# Side-chain changes in a minibinder against L-rhamnose mutarotase

The target was L-rhamnose mutarotase from Cohnella.

Target sequence: MKRHAYRMSVKKGCEEIYIKHHEQVLPGLLQALKESGIRNYSIFMDGTDLFAYMECDDIDGAWAYVRSHPANEEWSILLTPIMALVDSKDVEPRMKPMKEVFRLDDE

Starting minibinder: GFDFFDDDPELKELAEKAENAEDDEEQVEYLLKIFKVLFKRFVENPEKYLTDPKSARESKDLLRVFRRAKELIPGLTSKDVLAYARSD

This is the structural model for those sequences.
């Protein structure tokens, strides 16, 4: 499967709220993510910095599916108030793609 | 229903207006005003949502208000609601 990594940020002071929301992700969103073809999705946090990793052969199709899903609209209501811009030039909070620079192939 | 916020005069007034609305568009207008109040309070003091029961309840109410507005006007999106809440 193809690998993808993204940067995100939370607003200062919202770190624990972000963690708390992810302790009970909306079941409809979990289902939508699974249906999209995304696998091995992990989010790592260091202070306000977030790093997402996932695997998907058609990532653009997967995000289009998730973003149009009603569960994602509800999730956006919960998360948007606590998300920060990754770049000062951004208009909205976004997942910014990261370049893969190394992978150890275990096979 | 719209009986939440009894201990909050600003939200109570908006909730009463939403309940007394003449049609769905007017009802959603007041629901969006409620959403905007809750959104701005949360954005201004987000850390209180972990320690203050009223603030924690208000974060859940954001989603409840969105769901109700969308039931009345199914074409309403989270992007529309969030854009309204950020406006002055």
């Amino acid at each position: 499967m193809k690998r993808h990594a993204y940067r995100m940020s939370v607003k200062k002071g919202c770190e624990e709220i972000y963690i708390k929301h992810h302790e009970q992700v909306l079941p409809g969103l979990l289902q939508a993510l699974k249906e999209s073809g995304i696998r091995n999705y992990s989010i790592f946090m260091d202070g306000t910095d977030l790093f997402a990793y996932m695997e998907c052969d058609d990532i653009d199709g997967a995000w289009a599916y998730v973003r149009s899903h009603p569960a994602n609209e509800e999730w956006s209501i919960l998360l948007t108030p606590i998300m920060a811009l990754v770049d000062s030039k951004d208009v909205e909070p976004r997942m910014k793609p990261m370049k893969e620079v190394f992978r150890l192939d275990d096979e | 229903g719209f009986d939440f916020f009894d201990d909050d005069p600003e939200l109570k007034e908006l909730a009463e207006k939403a309940e007394n609305a003449e049609d769905d568009e007017e009802q959603v207008e007041y629901l969006l005003k409620i959403f905007k109040v809750l959104f701005k309070r949360f954005v201004e003091n987000p850390e209180k949502y972990l320690t203050d029961p009223k603030s924690a309840r208000e974060s859940k109410d954001l989603l409840r208000v969105f769901r109700r507005a969308k039931e009345l006007i199914p074409g309403l999106t989270s992007k529309d609601v969030l854009a309204y809440a950020r406006s002055d």

Every structure and every shift in binding described here was computed by a model, and none was measured.

## Round 1: Val43Leu + Arg67Lys

Val43Leu + Arg67Lys had a negative predicted effect, so the starting sequence remained the working design. Leu43, in binder helix 2, still lay against target Pro81, and Lys67, in helix 4, kept the salt bridge to target Glu74. The losses appeared elsewhere: binder Leu50 left target Glu16, and binder Phe66 left Glu74. Even these conservative changes may have altered how the binder sat.

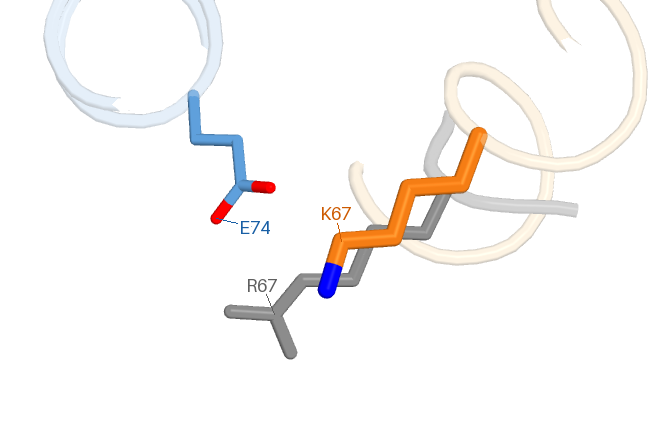
Arg67Lys beside target Glu74, with the old side chain in gray, the new one in orange and the target in blue. The close-ups each come from a single predicted structure, whose polar contacts are dashed; the text follows the consensus of the predictions, so the two can differ.

## Round 2: Ser78Lys + Asp80Glu

With Ser78Lys + Asp80Glu, both in helix 5, the binder was predicted to bind more weakly. Ser78 had rested against target Glu73 and Ile77. Lysine kept those neighbours, added hydrogen bonds to target Ser76 and the backbone of Asp90 and Val91, and formed a salt bridge with Glu92. Binder position 80 had no lasting contact before or after. The richer contacts did not explain the decline.

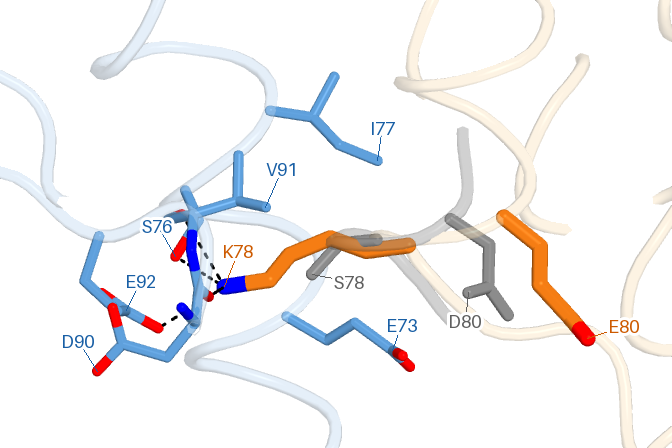
Ser78Lys + Asp80Glu with target Glu73, Ser76, Ile77, Asp90, Val91 and Glu92.

## Round 3: Phe39His + Thr77Gln

Phe39His + Thr77Gln scored about level with the working design and was not kept. In helix 2, histidine covered target Pro81 as phenylalanine had, suggesting that either flat ring could serve. Binder loop residue 77 still only grazed target Glu73. That glutamate lost its salt bridge with binder Lys70 but gained a hydrogen bond from binder Ser78, perhaps an even trade.

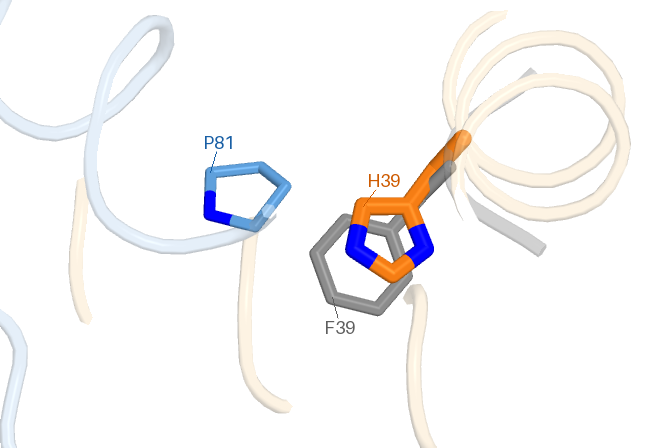
Phe39His beside target Pro81.

## Round 4: Ser78Arg + Arg86Gln

The helix 5 pair Ser78Arg + Arg86Gln gave a poorer predicted binder. Arg78 retained serine's contacts with target Glu73 and Ile77 and reached Glu92 for a salt bridge, while Gln86 gave up a faint contact with target Thr80. Binder Leu82 also came away from Ile77. Together with round 2, this suggested that a long cation fitted poorly at position 78, though neither was tested alone.

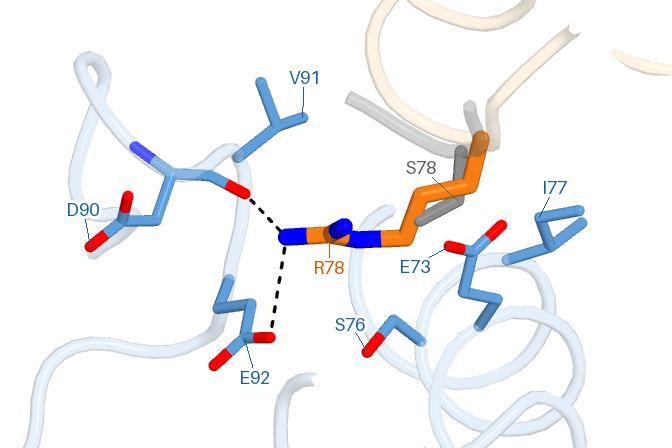
Ser78Arg with target Glu73, Ser76, Ile77, Asp90, Val91 and Glu92.

## Round 5: Arg67Gly + Lys70Met

For Arg67Gly + Lys70Met, the predicted effect was strongly negative. The original helix 4 residues had formed salt bridges with target Glu74 and Glu73, respectively. The variant could not be placed reliably on the target, leaving no new contacts to inspect. Removing both positive charges opposite an acidic patch was a plausible cause, and glycine may also have destabilized the helix.

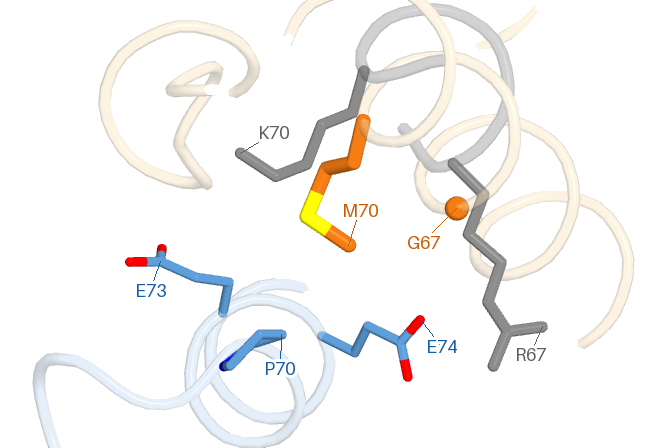
Arg67Gly + Lys70Met with target Pro70, Glu73 and Glu74.

## Round 6: Val43Ser + Leu62Met

The Val43Ser + Leu62Met variant was predicted to bind more tightly and became the working design. Serine drew back from target Pro81, where valine had packed. In helix 4, the longer, flexible methionine settled against target Ile77, which leucine had hardly reached.

Binder helix 3 also engaged more fully: Pro46, Tyr49 and Leu50 picked up target Ile82, His21 and Lys20, respectively, although binder Phe42 lost Ile82. A smaller residue 43 may have let this helix approach, but the two changes could not be credited separately.

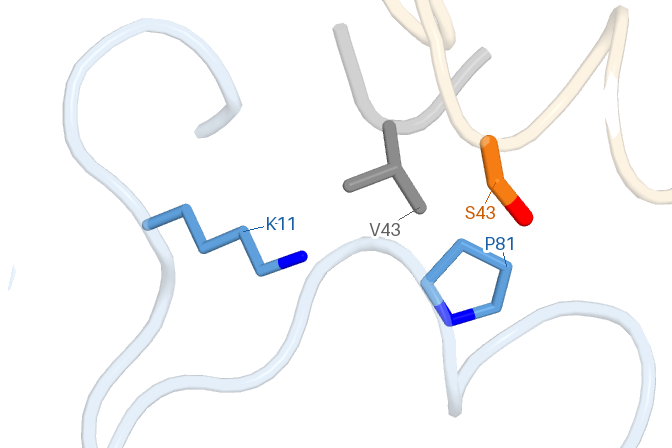
Val43Ser with target Lys11 and Pro81.

## Round 7: Phe42His + Phe66Val

Phe42His + Phe66Val scored far below the new working design. Phe42, in helix 2, had spanned target Ile17, Leu78 and Pro81, whereas histidine merely brushed Pro81. In helix 4, Val66 held target Ile77 but lacked phenylalanine's reach to Glu73 and Glu74. Binder helix 3 also lost target Ile82 and His21. Shrinking two large side chains together probably left the interface underpacked.

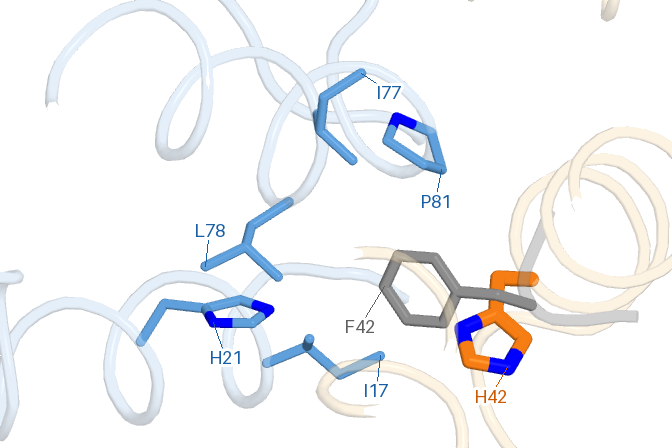
Phe42His with target Ile17, His21, Ile77, Leu78 and Pro81.

## Round 8: Leu63Val + Ser78Gly

Weaker binding was predicted for Leu63Val + Ser78Gly. The shorter valine in helix 4 still met target Glu74 and Leu78 but no longer reached Ile77. Binder Gly78 preserved a backbone hydrogen bond to target Glu73 while losing serine's packing against Glu73 and Ile77. Both changes thus took cover from the same hydrophobic target residue, a likely cost.

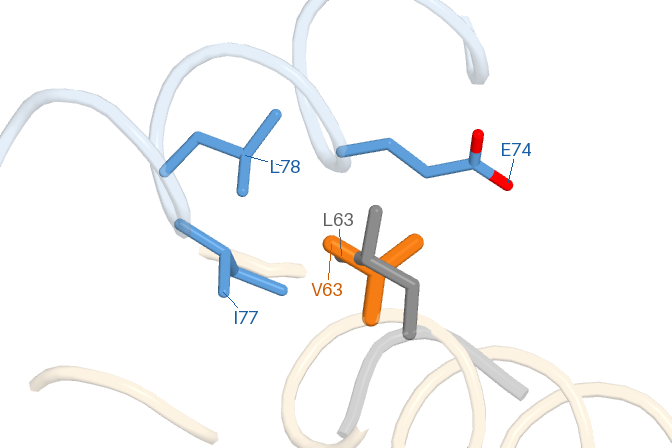
Leu63Val with target Glu74, Ile77 and Leu78.

## Round 9: Leu82Ile + Arg86Leu

Leu82Ile + Arg86Leu left predicted binding essentially unchanged and was not carried forward. In helix 5, binder Ile82 kept target Ile77 and added Thr80 and Val91. Leu86 also met Val91, whereas arginine had only skimmed Thr80, and binder Lys79 came against target Glu92. The extra packing along this helix brought no evident benefit.

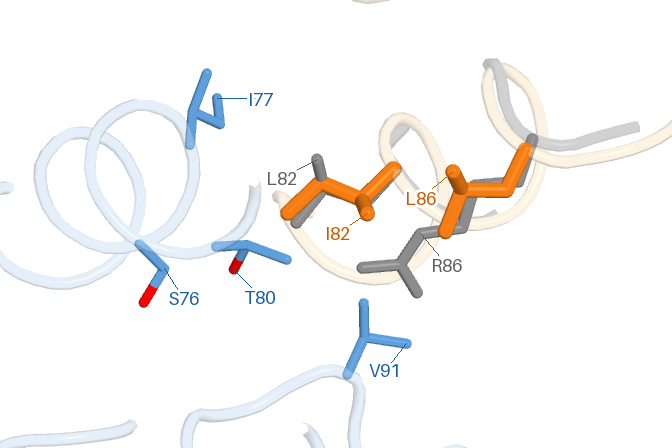
Leu82Ile + Arg86Leu with target Ser76, Ile77, Thr80 and Val91.

## Round 10: Phe35Trp + Glu47Met

Phe35Trp + Glu47Met produced a much poorer predicted binder. Trp35, in helix 2, sat against target Ile77 as phenylalanine had, and Met47, in helix 3, firmed up a marginal contact with target Gly13. Binder Leu82 lost Ile77. The bulkier indole may have crowded that spot, but the contacts hardly accounted for so large a drop.

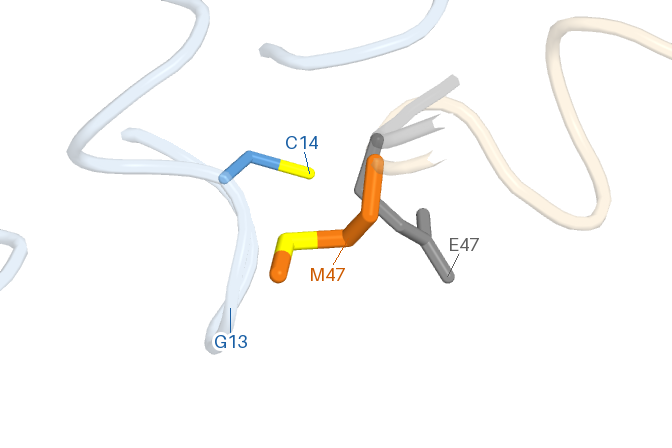
Glu47Met with target Gly13 and Cys14.

## Round 11: Leu63Ile + Phe66Leu

With Leu63Ile + Phe66Leu, the binder scored far below the working design. Between them, the original helix 4 residues had covered target Glu73, Glu74, Ile77 and Leu78. No trustworthy arrangement of the new complex emerged. Since both replacements were hydrophobic, this patch seemed to need particular shapes as well: isoleucine branches closer to the backbone, and leucine lacks the broad face of a ring.

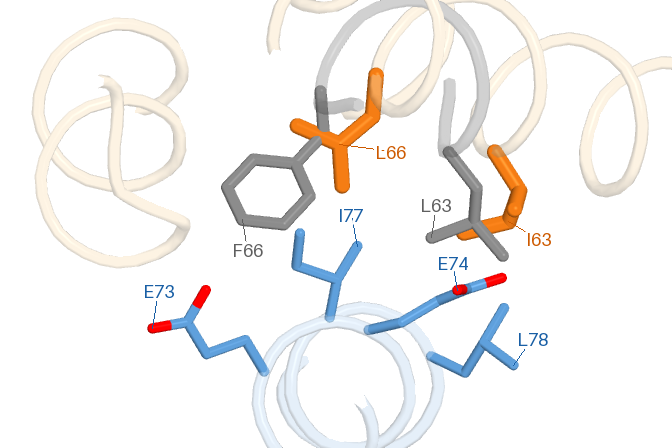
Leu63Ile + Phe66Leu with target Glu73, Glu74, Ile77 and Leu78.

## Round 12: Arg67Tyr + Arg86Asn

The predicted effect of Arg67Tyr + Arg86Asn was negative. Tyr67 offered target Glu74 a hydrogen bond in place of arginine's salt bridge and packing, and binder Phe66 lost that glutamate too. Asn86 made no persistent contact, though arginine had only lightly touched target Thr80. The missing charge at position 67 seemed the likelier cause.

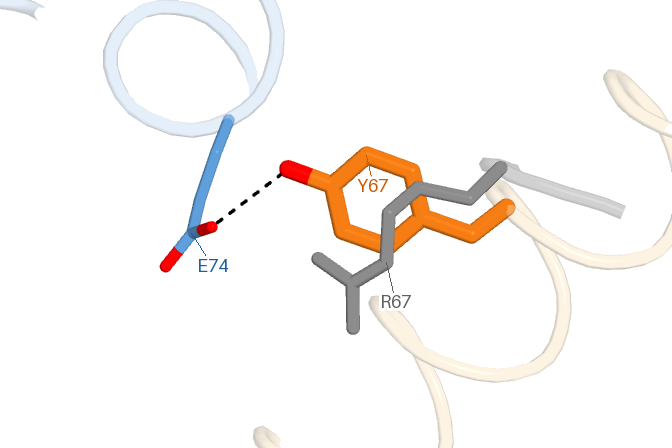
Arg67Tyr beside target Glu74.

## Round 13: Phe35Leu + Phe66Tyr

The binder carrying Phe35Leu + Phe66Tyr was predicted to bind more weakly. Leu35 fell short of target Ile77, which phenylalanine had reached. Tyr66 stayed against target Glu74 and Ile77 and exchanged packing with Glu73 for a hydrogen bond. Binder Met62 also left Ile77 as binder Phe39 moved onto it. Disturbed packing around that isoleucine may have outweighed the polar gain.

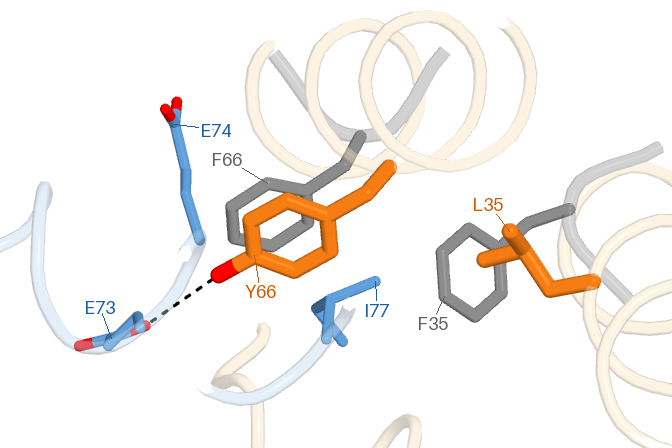
Phe35Leu + Phe66Tyr with target Glu73, Glu74 and Ile77.

## Round 14: Ser43Ile + Arg67Asn

Ser43Ile + Arg67Asn had a large negative predicted effect. Despite its added bulk, Ile43 made only glancing contact with target Lys11 and Pro81. The short, neutral Asn67 hydrogen-bonded to target Glu74 but could not form the salt bridge. Binder Pro46, Met62 and Phe66 lost target Ile82, Ile77 and Glu74, respectively. The result fitted a preference for a small residue at 43 and arginine at 67.

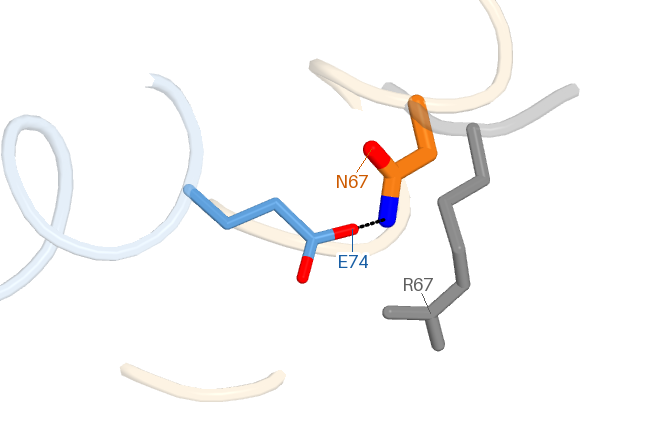
Arg67Asn beside target Glu74.

## Round 15: Phe39Val + Leu63His

Much weaker binding was predicted for Phe39Val + Leu63His. Val39 still touched target Pro81. His63 retained leucine's neighbours, target Glu74, Ile77 and Leu78, and added a hydrogen bond to the Glu74 backbone. Farther away, binder Tyr49 lost target Ile17 and His21. A polar ring among hydrophobic side chains may have been costly, as may the looser seating of binder helix 3.

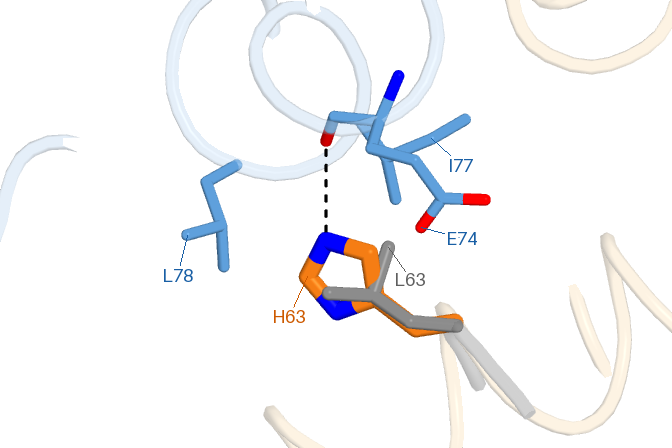
Leu63His with target Glu74, Ile77 and Leu78.

## Round 16: Phe42His + Lys79Arg

Phe42His + Lys79Arg scored above the working design and replaced it. His42 kept target Pro81 but gave up Ile17 and Leu78. In helix 5, where lysine had found no stable partner, Arg79 lay against target Val91 and formed a salt bridge with Glu92. The binder's Ser43 backbone gained a hydrogen bond to target Lys11, and binder Arg86 reached target Leu85, although binder Met62 and Leu63 lost target Ile77.

The new grip on the target loop was the likeliest source of the gain, but Lys79Arg was not tested alone. Since His42 was tolerated here, the drop in round 7 probably reflected Phe66Val or that particular combination.

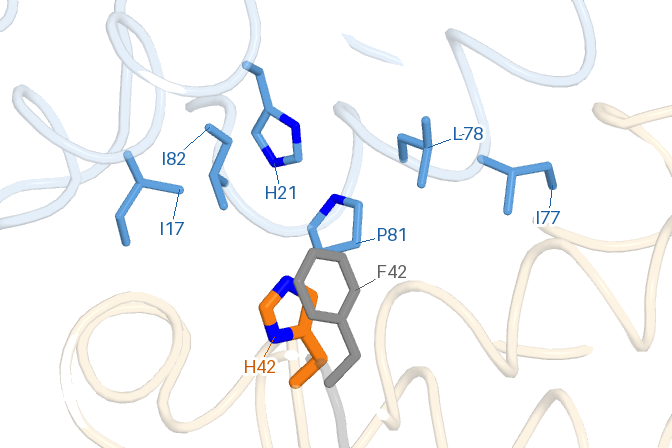
Phe42His with target Ile17, His21, Ile77, Leu78, Pro81 and Ile82.

## Round 17: Phe66Trp + Leu82Met

The predicted effect of Phe66Trp + Leu82Met was roughly neutral, and the working design stood. Trp66 kept target Glu73 and Ile77 but lost Glu74. Met82 kept target Thr80 and traded Ile77 for Ser76 and Val91, while binder Met62 and Leu63 regained Ile77. The interface appeared able to repack around a larger aromatic ring at position 66.

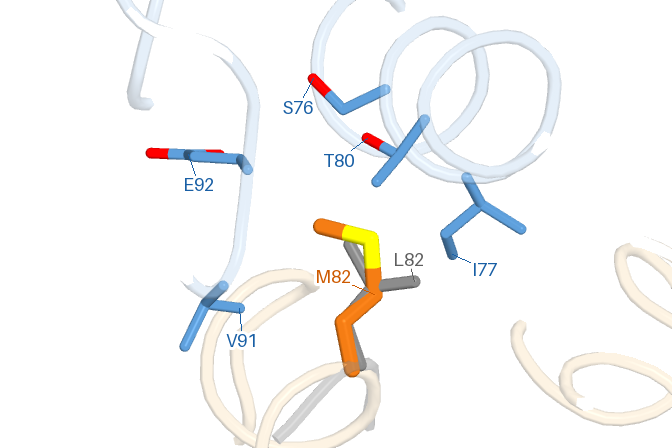
Leu82Met with target Ser76, Ile77, Thr80, Val91 and Glu92.

## The final design: Phe42His + Val43Ser + Leu62Met + Lys79Arg

The best design combined the changes from rounds 6 and 16. It was a far better predicted binder than the starting sequence, and its interface was modelled with confidence.

Final sequence: GFDFFDDDPELKELAEKAENAEDDEEQVEYLLKIFKVLFKRHSENPEKYLTDPKSARESKDMLRVFRRAKELIPGLTSRDVLAYARSD

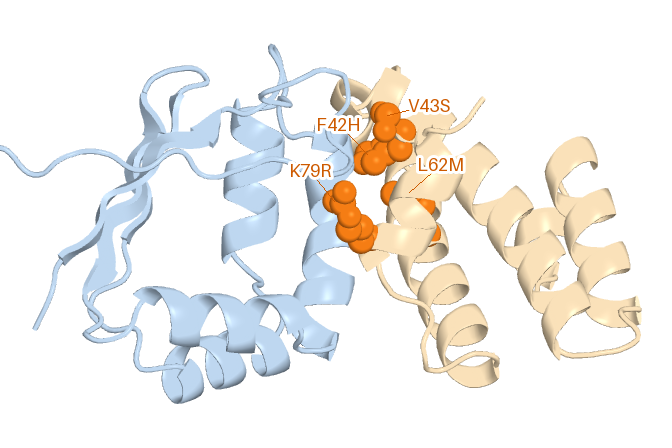
The final complex, with the target in pale blue, the binder in pale orange and the side chains changed from the start as orange spheres.

## What this target wants from a binder

Changes always came in pairs, so preferences at single positions are inferences. The predictions favored well-fitted hydrophobic cover for the target helix bearing Ile77, Leu78 and Pro81. On the binder, that meant phenylalanine at 35, leucine at 63 and a large aromatic at 66, supported by methionine at 62 and rings at 39 and 42, where histidine could serve. Binder position 82 accepted leucine, isoleucine or methionine.

Around this core, they favored positive charges facing the target's glutamates: binder Arg67 opposite Glu74, Arg79 opposite Glu92 and, less clearly, Lys70 opposite Glu73. Serine was preferred at binder positions 43 and 78, with binder Pro46, Tyr49 and Leu50 seated on the target stretch from Cys14 to His21.

The predictions argued against replacing binder Arg67, even with lysine, and against resizing Phe35, reshaping Leu63 or putting a smaller aliphatic residue at 66. They also disfavored bulky hydrophobic residues at 43 and either glycine or a long cation at 78. An extra hydrogen bond or salt bridge did not by itself ensure tighter predicted binding.